A tyrosine in a surface loop anchors the site on this target, a DUF3592 domain-containing protein from Hymenobacteraceae. Around it lie a glutamine and a phenylalanine on a strand, a loop of mixed polar and nonpolar residues, and an aspartate from earlier in the chain. The binder is a nanobody (VHH).

Target sequence: MKKRYLFKIAGIEFTTYRLIMTVFFSAVTIWGVKNYLYKEKAFEDSGETTGTVTYLQNSKGVRVSLYPYIRYEYQVYGQKFKGSQKSEEELNPKIGDCIKITYSITDPNVSKINFSAGIVKCE

Starting nanobody: QVQLQESGGGLVQAGGSLRLSCAASGTSFIVVGSGWYRQAPGKERELVASIVRAGSTQYADSVKGRFTISRDNAKNTVYLQMNSLKPEDTAVYYCAVIVLLRTPDREIESYWGQGTQVTVSS

Backbone model:
């Protein structure tokens, strides 16, 4: 017997599996868009500080990357914050190196690395 | 300009509670961060608790579980609820507030309170 769909929307036949996957990916997409828009708004007022690289992760099974995931820490308003970002440019950091961090003045949990500054002096 | 008014200090028995308040007044600013510092006689000033506008908090290890920092955005006021007070908590407590000025330059400035004495007796 051929598999049958449960219902049809916009010309697309939905099996139980297709429905589950569609709901899942729609939720992920909505969350992703909401998160992106929040970060765009948060960076309307930004400051800079020096952060410290705490962890580096290269992807296994992918191109050994000139572009690792970098985890870093920084302080703003007497409080410690953490960030994580996949490198967008070549940056050859080591754990303990200092980097420039751009952070949201209104929500310092939102931050990004200033790659154009490179590795900087700690302090 | 921004002015800070601190209140809520005083003398209390060990095990008691106090609530410190710090109200920021003035025009054309947004509070982006605030906190409480303390300084005991002969010791350096230390951070007790801090809170940012977005709600993230940080506490000194010595006060975790006993003190709670909060803020009221409508009143530009930060509070420190101090429970289970110990004689070691005796100090002058200072409110610190960081503001973003509503000017074309969007400058960041910080302000300190005059300090309020907290004394915890045995």

Every structure and outcome here is computed, and none is measured in an experiment. Numbering runs sequentially along each chain and follows no antibody scheme.

In the starting model, target Tyr77 is met by binder Val32 in CDR1 and Ile98 in CDR3, and Val32 also reaches target Ile105 and Thr106. In CDR2, Ser50 hydrogen-bonds to target Gln79, while Ser56 makes a backbone hydrogen bond to Gln79 and also bonds to target Asn109. Binder Gln58 lies against Gln79 and bonds to the backbone of target Lys80. Binder Val52 rests on target Phe81 and Pro108, and binder Ala54 on target Asp107. In CDR3, Leu100 touches target Asp45, Arg106 forms a salt bridge with that aspartate, and Ile108 sits against target Ile105.

## Mutant 1: all three CDRs

G33P/S56T/I98K/L100I is strongly disfavored by the calculation, and the starting design stays. The mutant cannot be placed reliably on the target, so only the old contacts offer clues. I98K puts a charge where a hydrocarbon side chain meets target Tyr77, and G33P restricts the backbone beside the same ring. Either could be costly, but their effects cannot be separated from those of the milder changes facing target Gln79, Asn109 and Asp45.

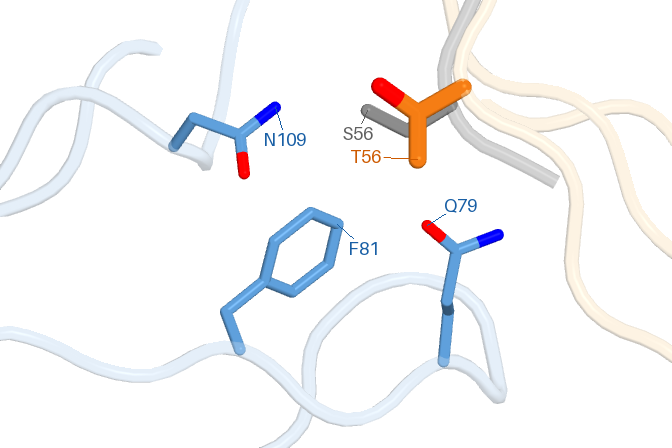
S56T is laid onto the earlier design's pose near target Gln79, Phe81 and Asn109, with the old side chain gray, the new one orange and the target's residues blue. Only one of the repeated predictions is pictured each time, with dashes for its possible hydrogen bonds; the text goes by what most predictions agree on, which may be fewer bonds.

## Mutant 2: positions 33, 51 and 56

G33S/I51K/S56G leaves predicted affinity about level and is not carried forward. Binder Ser33 rests against target Tyr77, which the glycine only grazes, while Lys51 loses the isoleucine's faint contact with target Gln79. Gly56 keeps the backbone bond to Gln79 but has no side chain to offer target Asn109.

Nearby, binder Ala54 gains a backbone hydrogen bond to Asn109, and binder Val52 gains contact with Tyr77 and Gln79. The gains and losses may roughly cancel.

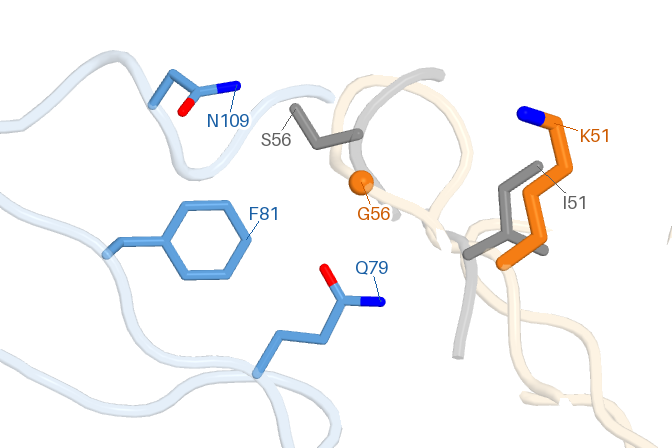
S56G and I51K are shown with target Gln79, Phe81 and Asn109.

## Mutant 3: positions 30, 52 and 102

I30K/V52I/R102L is a better predicted binder and becomes the best design so far. Binder positions 30 and 102 have no lasting contact with the target before or after. In CDR2, Ile52 keeps the valine's contact with target Phe81 and trades target Pro108 for Tyr77.

Isoleucine retains valine's branch near the backbone and adds a carbon, which plausibly helps it span the two aromatic rings. This is the most visible explanation, although V52I is not tested alone.

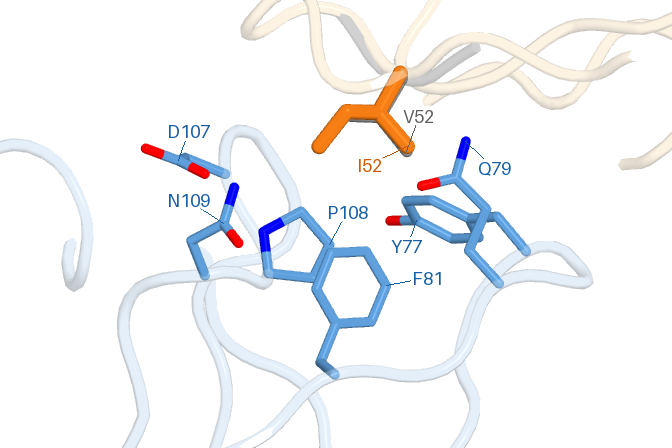
V52I is shown among target Tyr77, Gln79, Phe81, Asp107, Pro108 and Asn109.

## Mutant 4: position 53

With R53K, predicted affinity falls, and the binder keeps Arg53. This CDR2 arginine only brushes target Thr106, and the lysine version yields no dependable pose. The positive charge is preserved, so arginine's shape or broader hydrogen bonding may matter to the loop, but the contacts do not explain the loss.

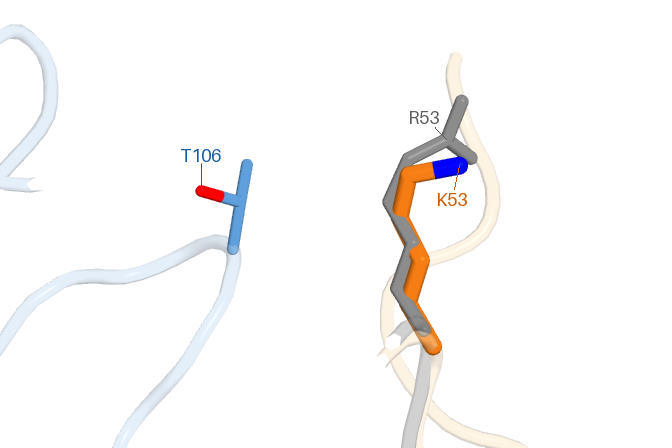
R53K is shown beside target Thr106.

## Mutant 5: CDR2 and position 108

I52T/R53K/Q58N/I108V is a much poorer predicted binder than the best design so far and is dropped. Its position on the target is uncertain. Thr52 would bring a hydroxyl to where Ile52 meets target Tyr77 and Phe81, probably a poor trade on an aromatic surface. Q58N and I108V shorten side chains that touch target Gln79 and Ile105, respectively. R53K is already unfavorable alone, and the larger loss here suggests that at least one other change adds to it.

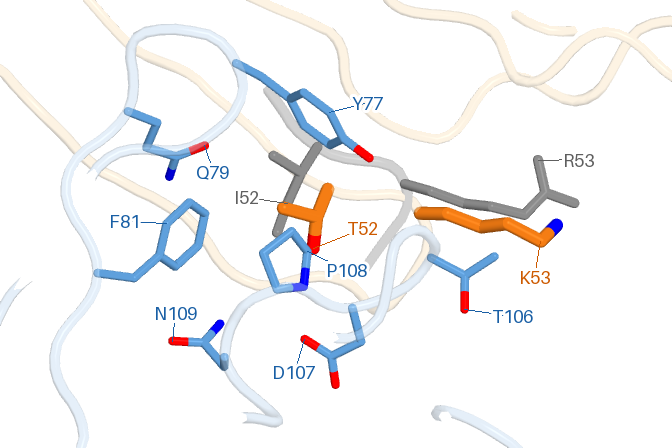
I52T and R53K are shown with target Tyr77, Gln79, Phe81 and the loop from Thr106 to Asn109.

## Mutant 6: positions 50, 52 and 56

Predicted affinity falls sharply with S50L/I52M/S56N, and none of these CDR2 changes is kept. No trustworthy complex emerges. In the best design so far, Ser50 bonds to target Gln79 through both side-chain and backbone interactions, and leucine would remove its hydroxyl while adding bulk. Met52 would put a longer, more flexible chain against target Tyr77 and Phe81, and Asn56 would alter the group facing target Asn109. This mutant alone cannot show which change is responsible.

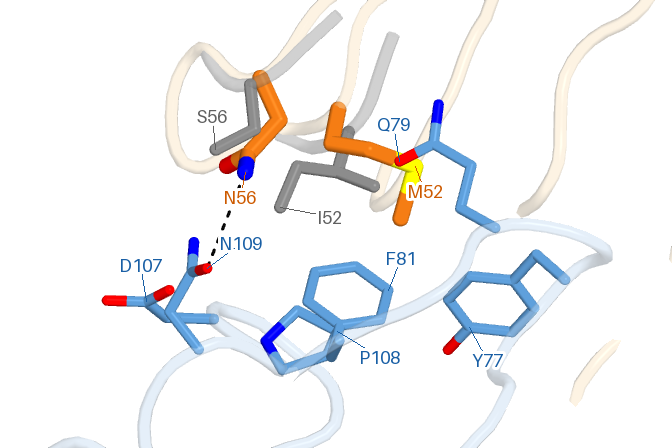
I52M and S56N are shown with target Tyr77, Gln79, Phe81 and Asp107 through Asn109.

## Mutant 7: position 56

S56N by itself is favored by the calculation and joins the best design so far. Like the serine, binder Asn56 makes a backbone hydrogen bond to target Gln79 and also bonds to target Asn109. Binder Ser50 gives up its backbone bond to Gln79.

No new contact accounts for the gain, though the longer amide may meet Asn109 with better geometry. The result also points to S50L, I52M or the combination as the source of the previous mutant's loss.

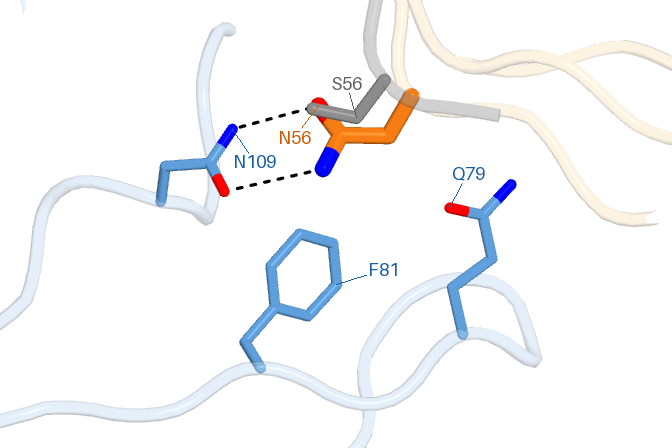
S56N is shown with target Gln79, Phe81 and Asn109.

## Mutant 8: position 58 and CDR3

Predicted affinity rises with Q58L/L102Y/E107K/I108V, and all four changes are carried forward. Binder Leu58 lies against target Gln79 as the glutamine does, and the smaller Val108 still reaches target Ile105. Tyr102 makes a glancing contact with target Asp45, while position 107 stays off the target.

Leucine may suit the hydrocarbon stretch of the Gln79 side chain, and reversing the charge at 107 may make CDR3 more compatible with the acidic Asp45. The contacts change little, however, and no single change can take the credit.

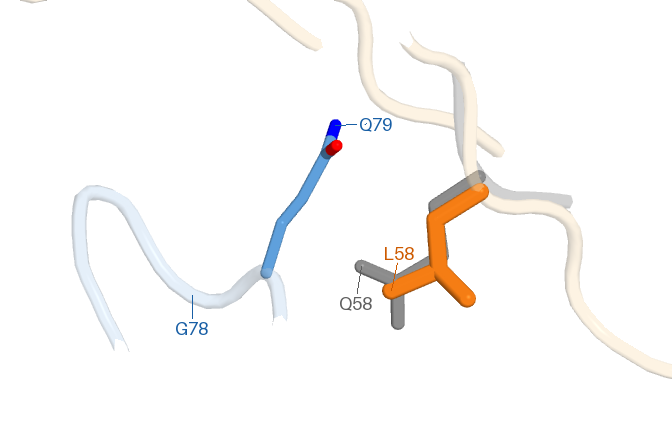
Q58L is shown next to target Gly78 and Gln79.

## Mutant 9: positions 32, 56 and 102

The calculation heavily disfavors V32A/N56G/Y102S, so the best design so far stands. The mutant has no well-defined pose. Alanine would shrink the binder side chain that spans target Tyr77, Ile105 and Thr106, and glycine would remove the amide facing target Asn109. Ser102 replaces a residue that only skims target Asp45.

Glycine at 56 is tolerated in mutant 2, which casts suspicion on V32A, but that mutant has a different background and compensating contacts.

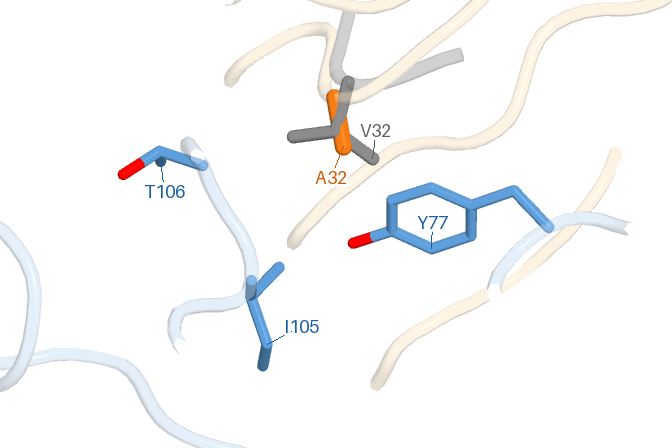
V32A is shown with target Tyr77, Ile105 and Thr106.

## Mutant 10: position 100

L100S makes a far poorer predicted binder, and the leucine stays. In CDR3, Leu100 now lies against both Asp45 and Ile105 of the target, whereas serine keeps only a trace of contact with Ile105. CDR1 is affected too, as Val32 loses target Thr106 and Lys30 picks it up.

Because this is a single change, the loss traces to position 100. Leucine's nonpolar bulk probably covers Ile105 in a way that a small polar side chain cannot.

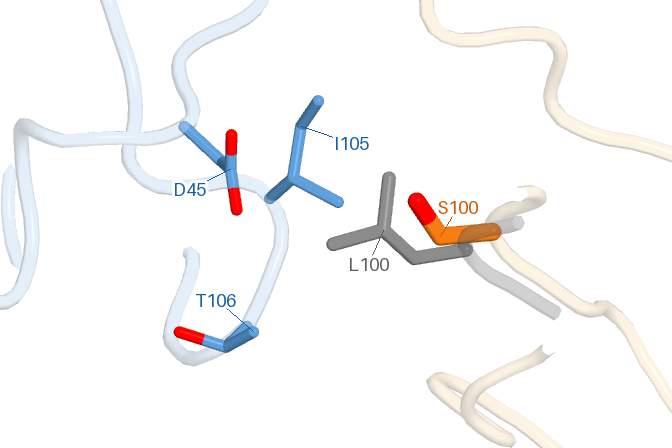
L100S is shown with target Asp45, Ile105 and Thr106.

## Mutant 11: position 50

With S50Y, predicted affinity drops steeply, and the change is discarded. The hydrogen bond from binder Ser50 to target Gln79 gives way to marginal contacts with Tyr77 and Gln79, and binder Asn56 loses its backbone bond to Gln79 as well. Tyrosine also has a hydroxyl, but carries it at the far end of a large ring. It seems too big to let CDR2 settle against the target strand.

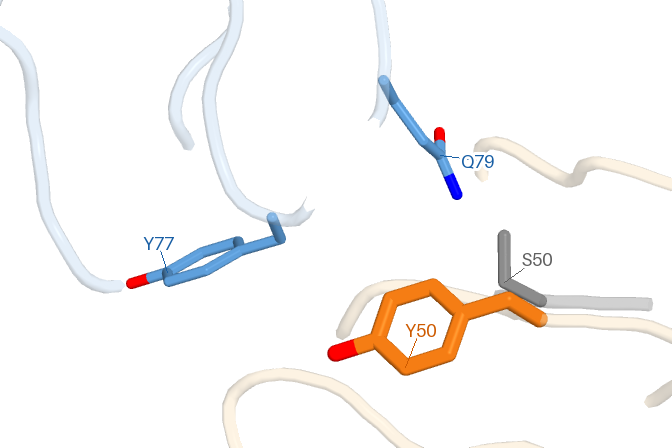
S50Y is shown with target Tyr77 and Gln79.

## Mutant 12: position 57

T57W is disfavored by the calculation, so Thr57 remains in CDR2. Threonine and tryptophan alike make only slight contact with target Gln79, so the large ring finds no substantial surface to cover. Binder Ile52 gains contact with target Pro108, yet the design as a whole does not benefit. The contacts leave this decline unexplained.

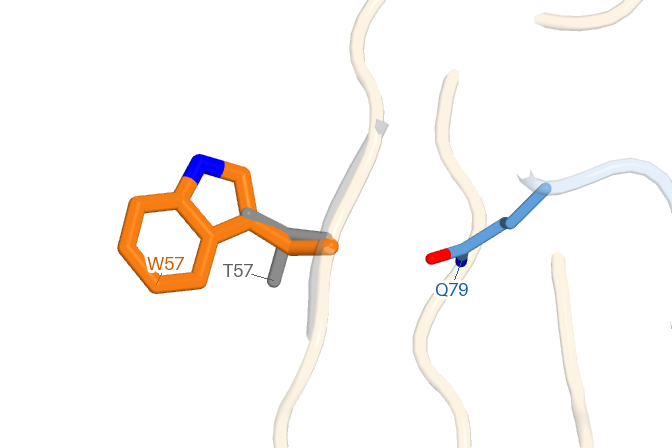
T57W is shown beside target Gln79.

## Mutant 13: positions 50, 51 and 100

S50A/I51V/L100F is a much poorer predicted binder and is set aside. Without a hydroxyl, binder Ala50 loses the hydrogen bond to target Gln79, and Val51 stays as peripheral to that residue as the isoleucine. Phe100 still meets target Asp45 and Ile105. Elsewhere, binder Leu58 comes away from Gln79 and Val108 from Ile105, while Arg53 settles onto target Thr106.

The missing bond fits the loss seen with S50Y, and the phenyl ring may also crowd Val108 away from Ile105. The two possible costs cannot be told apart here.

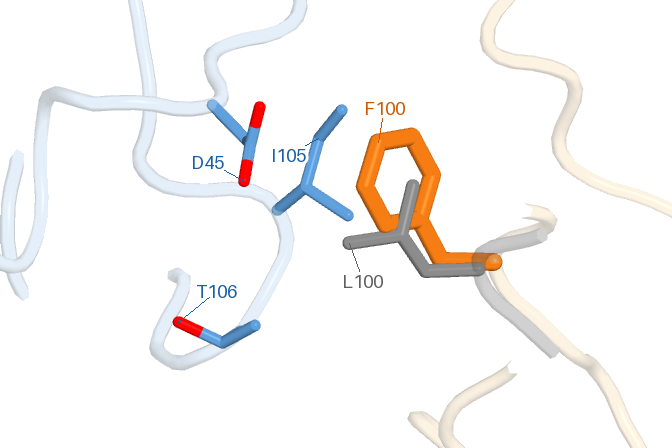
L100F is shown with target Asp45, Ile105 and Thr106.

## Mutant 14: positions 30, 32, 57 and 100

K30L/V32F/T57H/L100N sends predicted affinity far below that of the best design so far, which is retained. No convincing binding pose is found. Phe32 may be too large for the space valine fills among target Tyr77, Ile105 and Thr106. Asn100 would present a polar group to Ile105, echoing L100S. Binder Lys30 and Thr57 only graze the target, making their replacements less obvious causes, though T57W shows that such positions can matter.

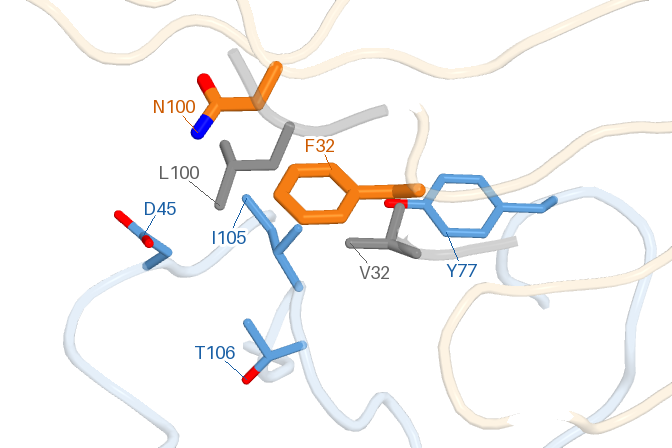
V32F and L100N are shown with target Asp45, Tyr77, Ile105 and Thr106.

## Mutant 15: position 102

Y102L makes essentially no difference to predicted affinity, and Tyr102 is kept. The tyrosine's light contact with target Asp45 disappears at no evident cost. Since this reverses one change from mutant 8, the gain there probably comes from among Q58L, E107K and I108V.

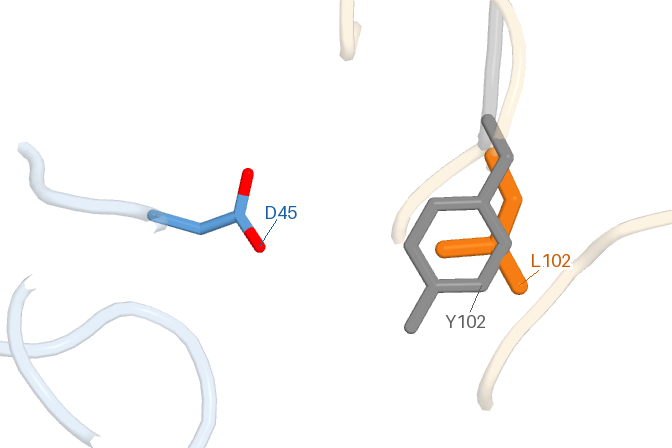
Y102L is shown near target Asp45.

## The resulting design

The best design overall is mutant 8, which differs from the start by I30K/V52I/S56N/Q58L/R102Y/E107K/I108V. It is a far better predicted binder than the starting nanobody, with moderate confidence in its modelled interface.

Final nanobody: QVQLQESGGGLVQAGGSLRLSCAASGTSFKVVGSGWYRQAPGKERELVASIIRAGNTLYADSVKGRFTISRDNAKNTVYLQMNSLKPEDTAVYYCAVIVLLYTPDRKVESYWGQGTQVTVSS

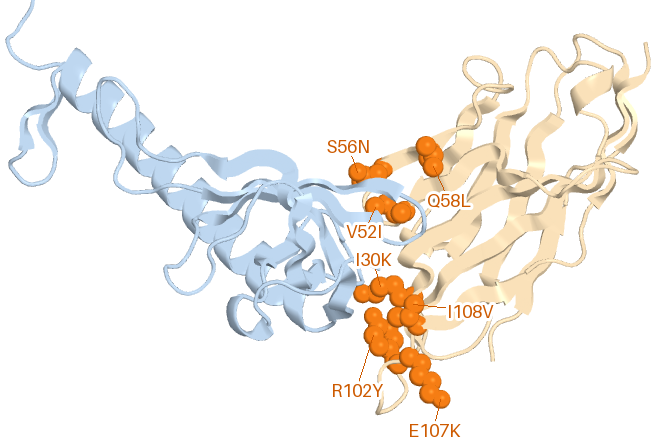
The whole final complex is shown with the target pale blue, the binder pale orange and the side chains that differ from the start as orange spheres.

## What this target wants

The predictions favor medium-sized, branched aliphatic side chains over target Tyr77, Phe81 and Ile105. Binder Val32, Ile52 and Ile98 gather around the tyrosine, with Ile52 extending to Phe81, while Val32, Leu100 and Val108 cover Ile105. The evidence is most direct for Leu100, since the others change only in combinations.

Along target Gln79 and Asn109, the predictions favor compact hydrogen-bonding residues in CDR2, namely serine at 50 and asparagine at 56, with Leu58 fitting alongside Gln79. Binder Ala54 against target Asp107 and the salt bridge from binder Arg106 to target Asp45 appear in both the starting and final models, but neither is tested. Binder position 102 accepts leucine or tyrosine about equally.

The clearest things to avoid in the binder are a bulky ring at 50 and a small polar residue at 100. Every mutant that replaces Ser50, Val32, Ile98 or Leu100 is strongly disfavored, though often with other changes present. Arg53 and Thr57 also deserve caution, because R53K and T57W each lower predicted affinity from positions that scarcely reach the target.